# Reading a nanobody's interface with a ChrR-like cupin

The surface this nanobody covers on its target, a ChrR-like cupin domain-containing protein, is a patch of nonpolar side chains on beta strands, bordered by proline-containing loops and an acidic C-terminal stretch.

Target sequence: MSTNPPAGSVYVDVDAMEWQSTPFPGIRIKILFQEPDGEGFTALFQADPGAKLPLHRHLGVEQSYIIEGSLVDDEGVCTAGNFVWRHPGSVHEAHSPDGLLGIGIFQRPNEFLETDNDDDD

Starting nanobody: DVQLVESGGGLVQAGGSLRLSCAASGFTFSDYYMYWGRQAPGKGREWVSGIGRRSRWTAYASSVKGRFTISRDNAKNTLYLQMNNLKPEDTALYYCAKIDRPLQLKVYWGQGTQVTVSS

Predicted complex (target, then binder):
Amino acid sequence: MSTNPPAGSVYVDVDAMEWQSTPFPGIRIKILFQEPDGEGFTALFQADPGAKLPLHRHLGVEQSYIIEGSLVDDEGVCTAGNFVWRHPGSVHEAHSPDGLLGIGIFQRPNEFLETDNDDDD
Amino acid sequence: DVQLVESGGGLVQAGGSLRLSCAASGFTFSDYYMYWGRQAPGKGREWVSGIGRRSRWTAYASSVKGRFTISRDNAKNTLYLQMNNLKPEDTALYYCAKIDRPLQLKVYWGQGTQVTVSS
Repeated sequence: MSTNPPAGSVYVDVDAMEWQSTPFPGIRIKILFQEPDGEGFTALFQADPGAKLPLHRHLGVEQSYIIEGSLVDDEGVCTAGNFVWRHPGSVHEAHSPDGLLGIGIFQRPNEFLETDNDDDD
Repeated sequence: DVQLVESGGGLVQAGGSLRLSCAASGFTFSDYYMYWGRQAPGKGREWVSGIGRRSRWTAYASSVKGRFTISRDNAKNTLYLQMNNLKPEDTALYYCAKIDRPLQLKVYWGQGTQVTVSS
């Protein structure tokens, strides 16, 4: 080879990484990439059956590719081998009835909100 | 500048109860979801419970659901954890947490309060 490999490629051995628990029950992550400014990031997500991500607003584009299982919200279902993305400013909660493994790509962090519906009835 | 000070830990017999408190300062408490975590001897820190700004959303680890109740008093800037029917496996250092970016694990932790459950 005529040159050293450029410093621009970072190879990540995902199997050697430990899953890290999130504060949301049944949801774990492996952060694969973090933008230098600390805002955008890419992570693998693993969710147990029935796990929920509570109400949140997407501050930038969020993209997801589902490897196993499904990701469900009030607008639809993204199953294994499929892709879903979110408009900035959109709000939802999501869950995974049978669990999932997926990759999420976030331009900005999510803003978590509290449900203001009639759940105290 | 963020300060989280836990209290209320101690030694208790299995089947007993404790109520933990966390006094918060250095931020607008009512604007944030708040959480409890714990770390048992020789183990990693795990999430125990979380609560939304208006106490309408709550979540619990499966190991404590039905026994522990999270609550908050926004007027007093205080987070609570009521722990009932305690088991020896609940023995841990319990931490209050403010989380700015939960999916990036950007967390401010308190110093913790020790809970020891004897059999």

Residues are numbered sequentially along each chain, not by an antibody scheme. Every candidate makes one swap in the incumbent, the best nanobody so far, and is compared with it. All structures and outcomes here are a model's predictions, and none is a laboratory measurement.

## The nonpolar patch and the C-terminal stretch

What does L103Y do in CDR3?

Prediction: a large loss in predicted affinity. The binder's leucine nestles among target residues F24, F41, F45, L53, F106 and F112, and with tyrosine the complex can no longer be modelled reliably. A rigid ring tipped with a hydroxyl probably fits this oily pocket poorly.

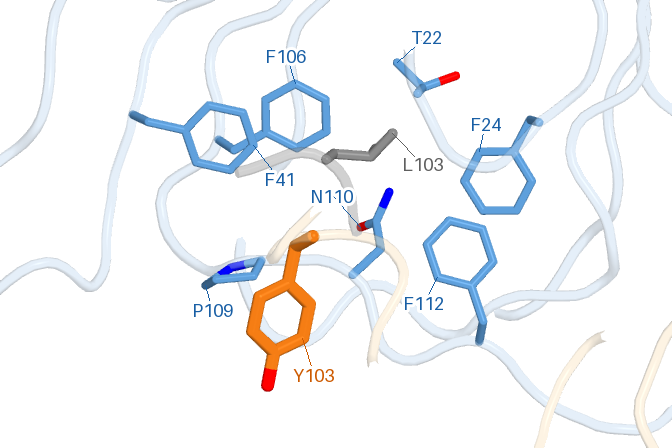
L103Y near target F24, F41, F106 and F112, with the old side chain gray, the new one orange and target residues blue. Dashes in these pictures mark polar contacts in a single prediction; a bond that most other predictions lack is treated as absent in the text.

How does G52A fare in CDR2?

Prediction: the swap is computed to be unfavorable. Glycine only grazes target E114, whereas alanine presses against it, and the binder's Y33 and W57 lose their hydrogen bonds to that residue. Even a methyl group may crowd this spot.

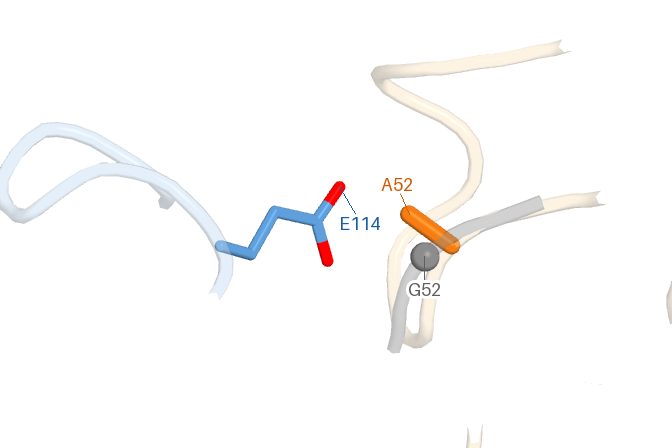
G52A beside target E114.

What comes of Y33F in CDR1?

Prediction: a large predicted gain, making this candidate the incumbent. Phenylalanine still lies against target F112, L113 and E114, but gives up tyrosine's hydrogen bonds to the L113 and E114 backbone. Elsewhere, binder R54 gains a salt bridge to target D121. Burying the hydroxyl may have cost more than its hydrogen bonds repaid.

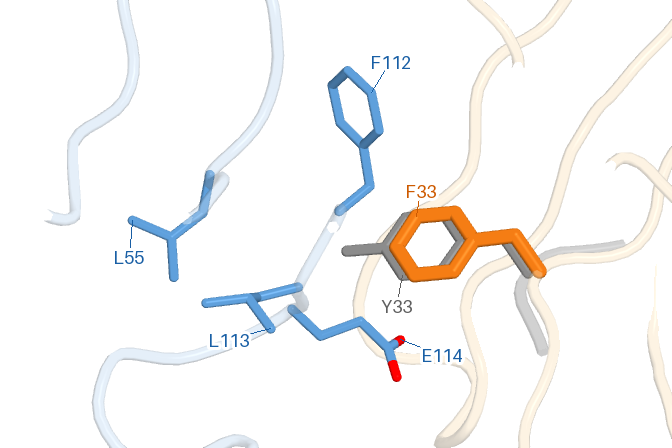
Y33F beside target F112, L113 and E114.

## Around the target's F24 loop

What happens with W57S in CDR2?

Prediction: computed affinity falls sharply. Tryptophan covers target F24 and P54 while its backbone hydrogen-bonds to target E114. The serine candidate has no dependable placement. Serine could offer the same backbone bond, so the missing ring is the likelier cause.

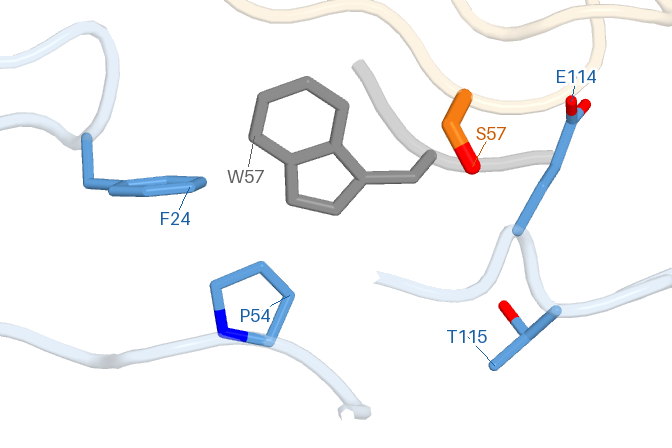
W57S with target F24, P54 and E114.

How does CDR3 respond to L103V?

Prediction: modelled affinity is much lower. Leucine's contacts with the target's phenylalanine cluster give way to an uncertain binding arrangement. Valine is also nonpolar, but it is shorter and branches earlier, suggesting that reach and shape matter here.

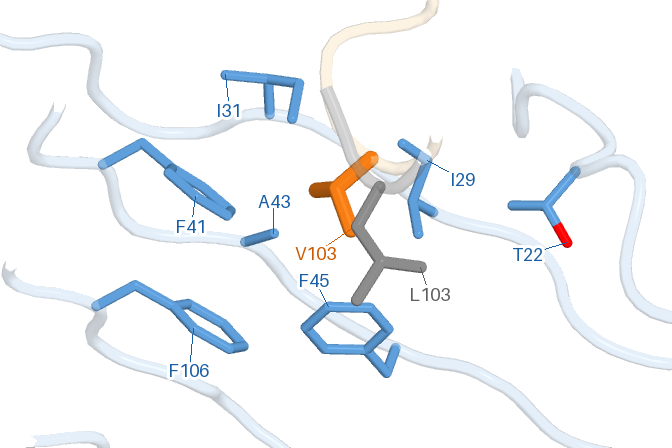
L103V with target F41, F45 and F106.

And P102I, one position earlier?

Prediction: a large predicted loss. Isoleucine meets target P23, F24 and F112 just as proline does, yet salt bridges from binder R53 to target D118 and binder R54 to target D121 disappear. The local contacts do not explain the loss, though proline's ring may hold CDR3 in a useful shape.

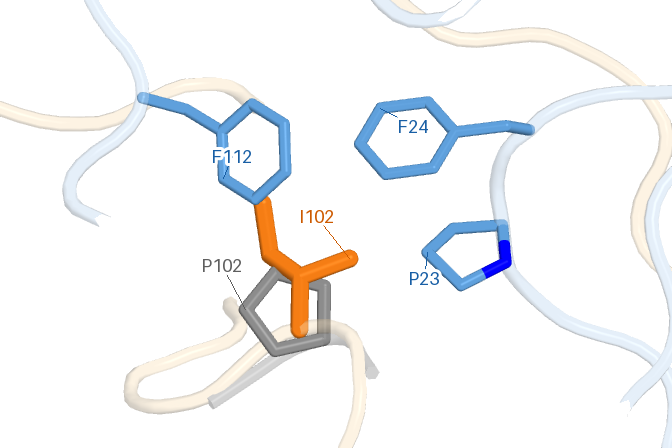
P102I against target P23, F24 and F112.

What does L105H bring, further along CDR3?

Prediction: the swap is computed to be strongly unfavorable. Leucine rests on target Q20 and I29. Histidine adds a hydrogen bond to Q20 but leaves I29, and binder W47 loses its bond to the target's S21 backbone. The new polar contact seems a poor trade for nonpolar packing.

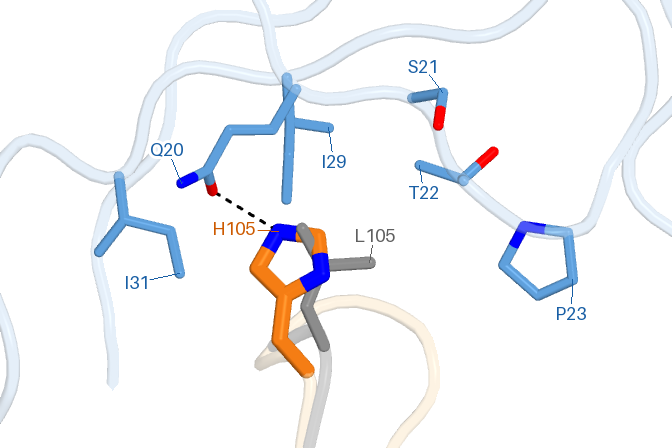
L105H near target Q20, S21 and I29.

What is the effect of F33W in CDR1?

Prediction: computed affinity rises, and W33 is carried forward. The larger ring keeps target F112 and L113 and exchanges contact with E114 for P54. Binder Y35 also gains a hydrogen bond to the target's P23 backbone, and binder L103 reaches target T22. A broader aromatic face may seat the whole interface more snugly.

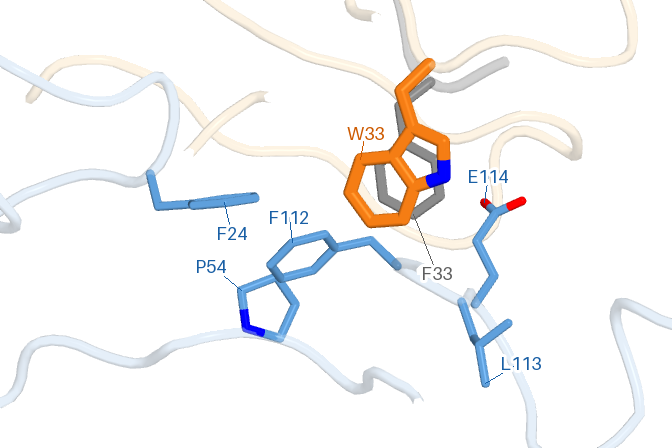
F33W with target P54, F112 and L113.

How does P102I fare with W33 in place?

Prediction: modelled affinity drops steeply. Contacts with target P23, F24 and F112 persist, but binder Y35 loses its new hydrogen bond and binder L103 slips away from target T22 and L53. This fits the idea that proline positions its neighbor in the pocket.

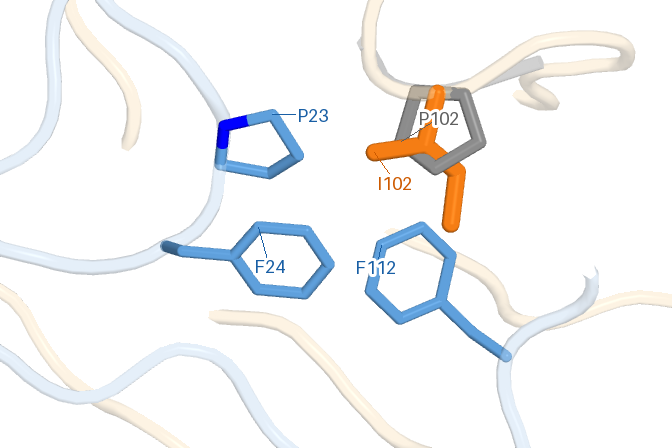
P102I alongside target P23, F24 and F112.

## CDR3, from rim to pocket

What follows from R101T?

Prediction: a large loss in computed affinity. Arginine forms a salt bridge with target E39, hydrogen-bonds to the target's G38 backbone and leans on target P109. Threonine keeps only the P109 contact, presumably because it lacks both the length and the charge for the others.

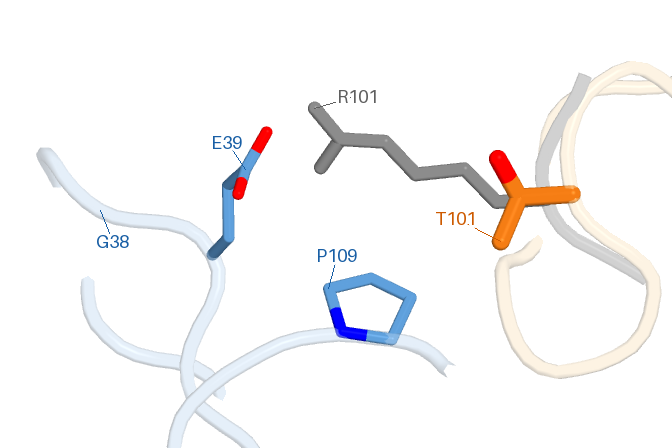
R101T with target G38, E39 and P109.

Where does L103W leave the design?

Prediction: expected affinity is far lower. Tryptophan retains all of leucine's partners and adds target I27 and I29. However, binder L105 loses I29, and binder Y35 loses its bond to target P23. The extra bulk appears to win contacts at its neighbors' expense.

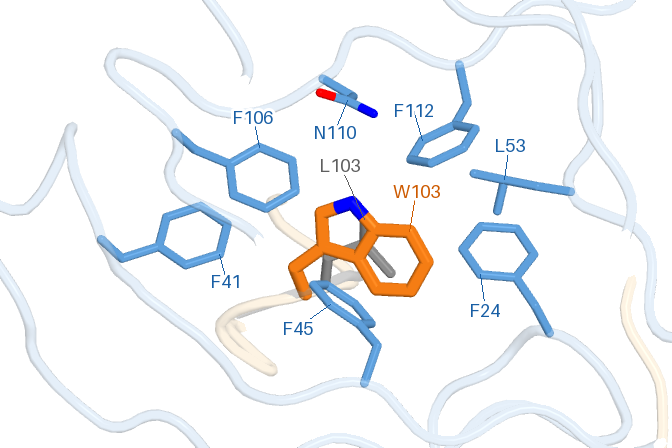
L103W among target F24, F41, F45, F106 and F112.

## Along CDR2

What does R53P change?

Prediction: computed affinity is about level, so the incumbent stays. Arginine's backbone hydrogen bond to target E114 and salt bridge to target D118 are replaced by proline lying against E114. Binder R54 gains a bond to the E114 backbone, which may help compensate.

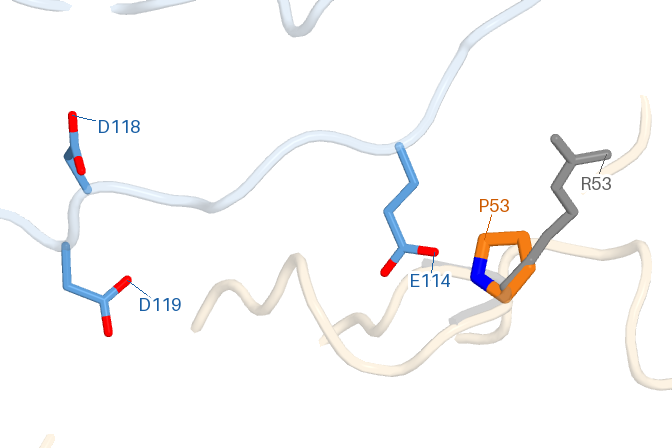
R53P near target E114, D118 and D119.

How about A59V?

Prediction: essentially no change in modelled affinity, and alanine is kept. Both side chains touch target P25, so valine's extra carbons find no new partner. Binder L103 loses contact with target F41, without an evident net cost.

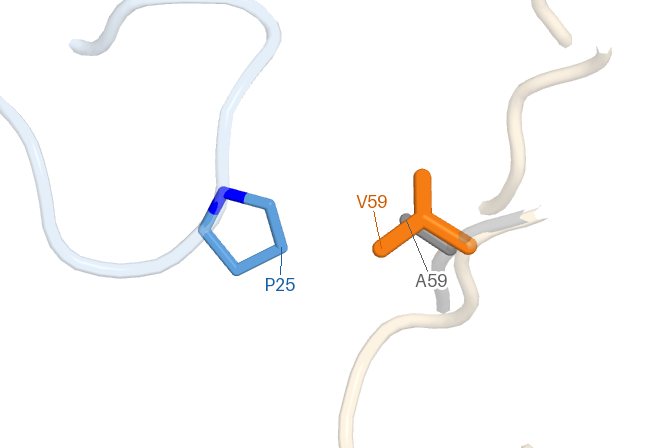
A59V beside target P25.

## The F24 loop and the F112 to T115 segment

What results from P102S in CDR3?

Prediction: the swap is computed to be highly unfavorable. Proline tucks against target P23, F24 and F112, while the serine candidate yields no trustworthy complex. A small polar residue probably sacrifices both that packing and the loop's stiffness.

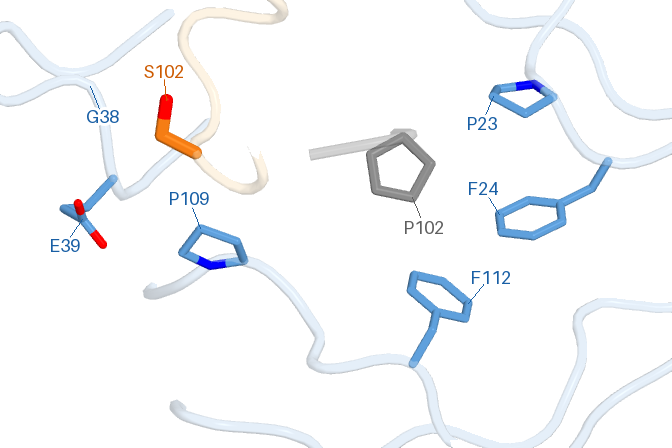
P102S laid onto the earlier design's pose, near target P23, F24 and F112.

How does R56Q play out in CDR2?

Prediction: expected affinity holds roughly steady, and the incumbent remains. Glutamine preserves the packing and backbone hydrogen bond with target E114 but lets go of target T115. Neither the positive charge nor the T115 contact seems essential.

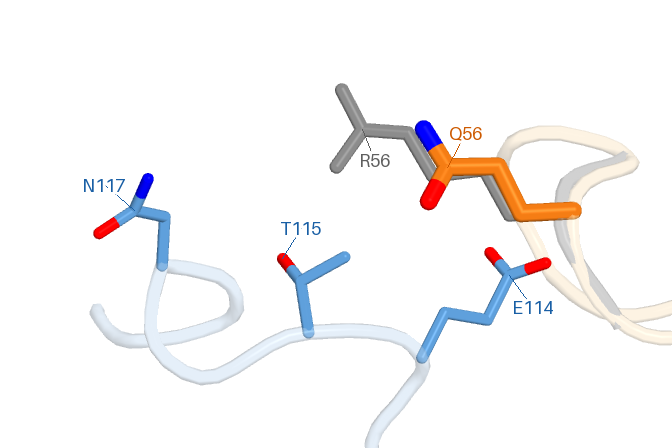
R56Q with target E114, T115 and N117.

What does W33M do in CDR1?

Prediction: a predicted loss. Methionine keeps target F112 and finds F24, but abandons P54 and L113. A flexible, narrow chain probably covers this surface less well than a flat ring.

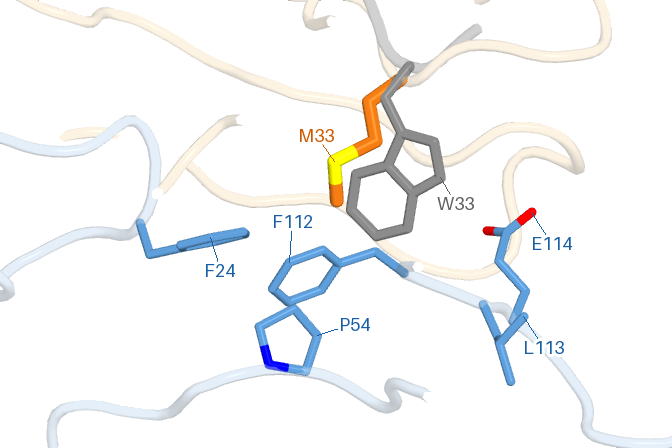
W33M among target F24, P54, F112 and L113.

What happens with P102V in CDR3?

Prediction: computed affinity falls, though less than with isoleucine or serine. Valine still touches target P23, F24 and F112, but binder Y35 and W47 lose hydrogen bonds to the target backbone at P23 and T22, respectively. Matching proline's contacts apparently cannot replace its hold on the loop's shape.

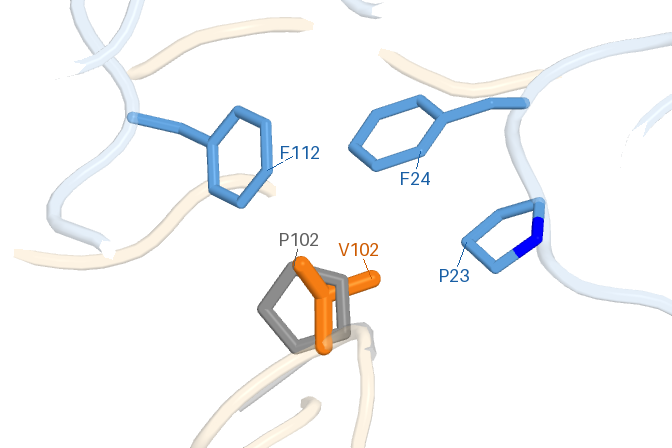
P102V against target P23, F24 and F112.

How does CDR2 take G52S?

Prediction: modelled affinity is lower. Serine turns glycine's glancing contact with target E114 into packing and a hydrogen bond. Meanwhile, binder S55 loses its own bond to E114, and binder R53 its salt bridge to target D118. As with alanine, a side chain here seems to disturb the surrounding network.

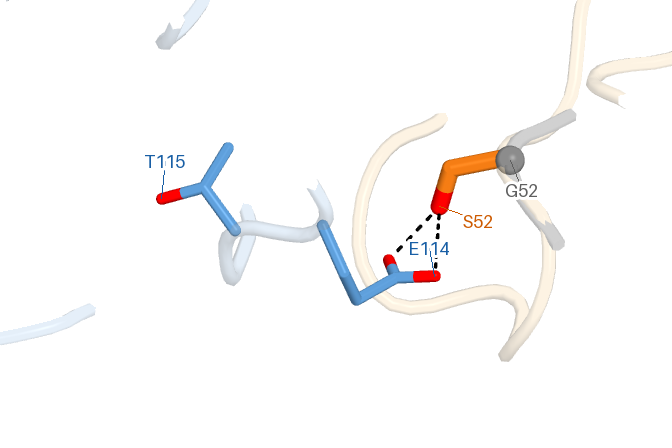
G52S beside target E114 and T115.

## The edge at target Q20 and I29

What comes of L105K in CDR3?

Prediction: a large predicted loss. Leucine sits against target Q20 and I29, whereas with lysine the nanobody's position becomes uncertain. Together with the histidine result, this suggests that the site prefers a nonpolar side chain.

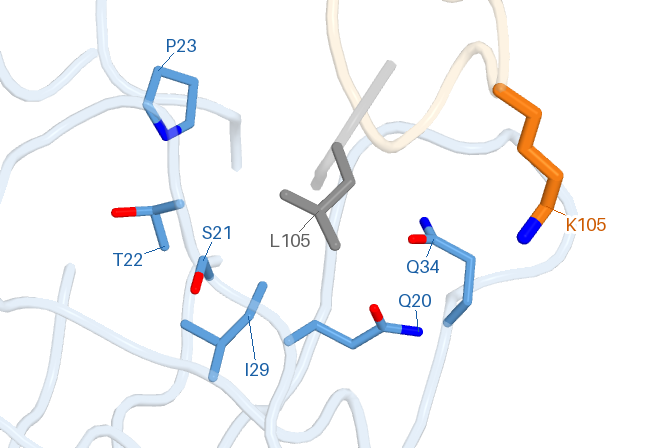
L105K laid onto the earlier design's pose, near target Q20, I29 and Q34.

## The whole interface

The best design is the F33W candidate, which builds on Y33F and so differs from the start only by Y33W. Its predicted affinity is much higher than the starting nanobody's, and its interface is modelled with confidence.

Final nanobody: DVQLVESGGGLVQAGGSLRLSCAASGFTFSDYWMYWGRQAPGKGREWVSGIGRRSRWTAYASSVKGRFTISRDNAKNTLYLQMNNLKPEDTALYYCAKIDRPLQLKVYWGQGTQVTVSS

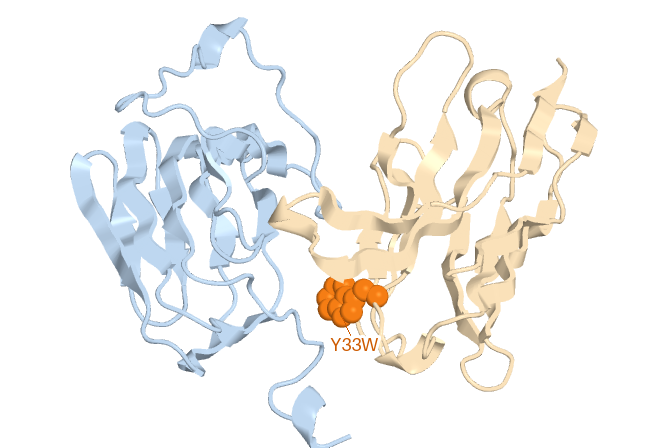
The final complex, with the target pale blue, the binder pale orange and the Y33W side chain as orange spheres.

The predictions favor a closely fitted nonpolar core in CDR3: L103 in the target's phenylalanine-rich pocket, P102 bracing the loop, and L105 against target I29. Beside that core, they favor the long, positive R101 reaching target E39. In the binder's other loops, they prefer broad aromatic faces, with tryptophan at both 33 and 57, and glycine at 52, where the CDR2 backbone gathers around target E114. Binder positions 53, 56 and 59 tolerate the one swap tried at each.

The changes they disfavor are a shorter or aromatic residue at 103, loss of proline at 102, a polar or charged residue at 105, a small polar residue at 57 or 101, and an added side chain at 52. On this surface, an extra contact or hydrogen bond is not expected to help if it unsettles the fit around it.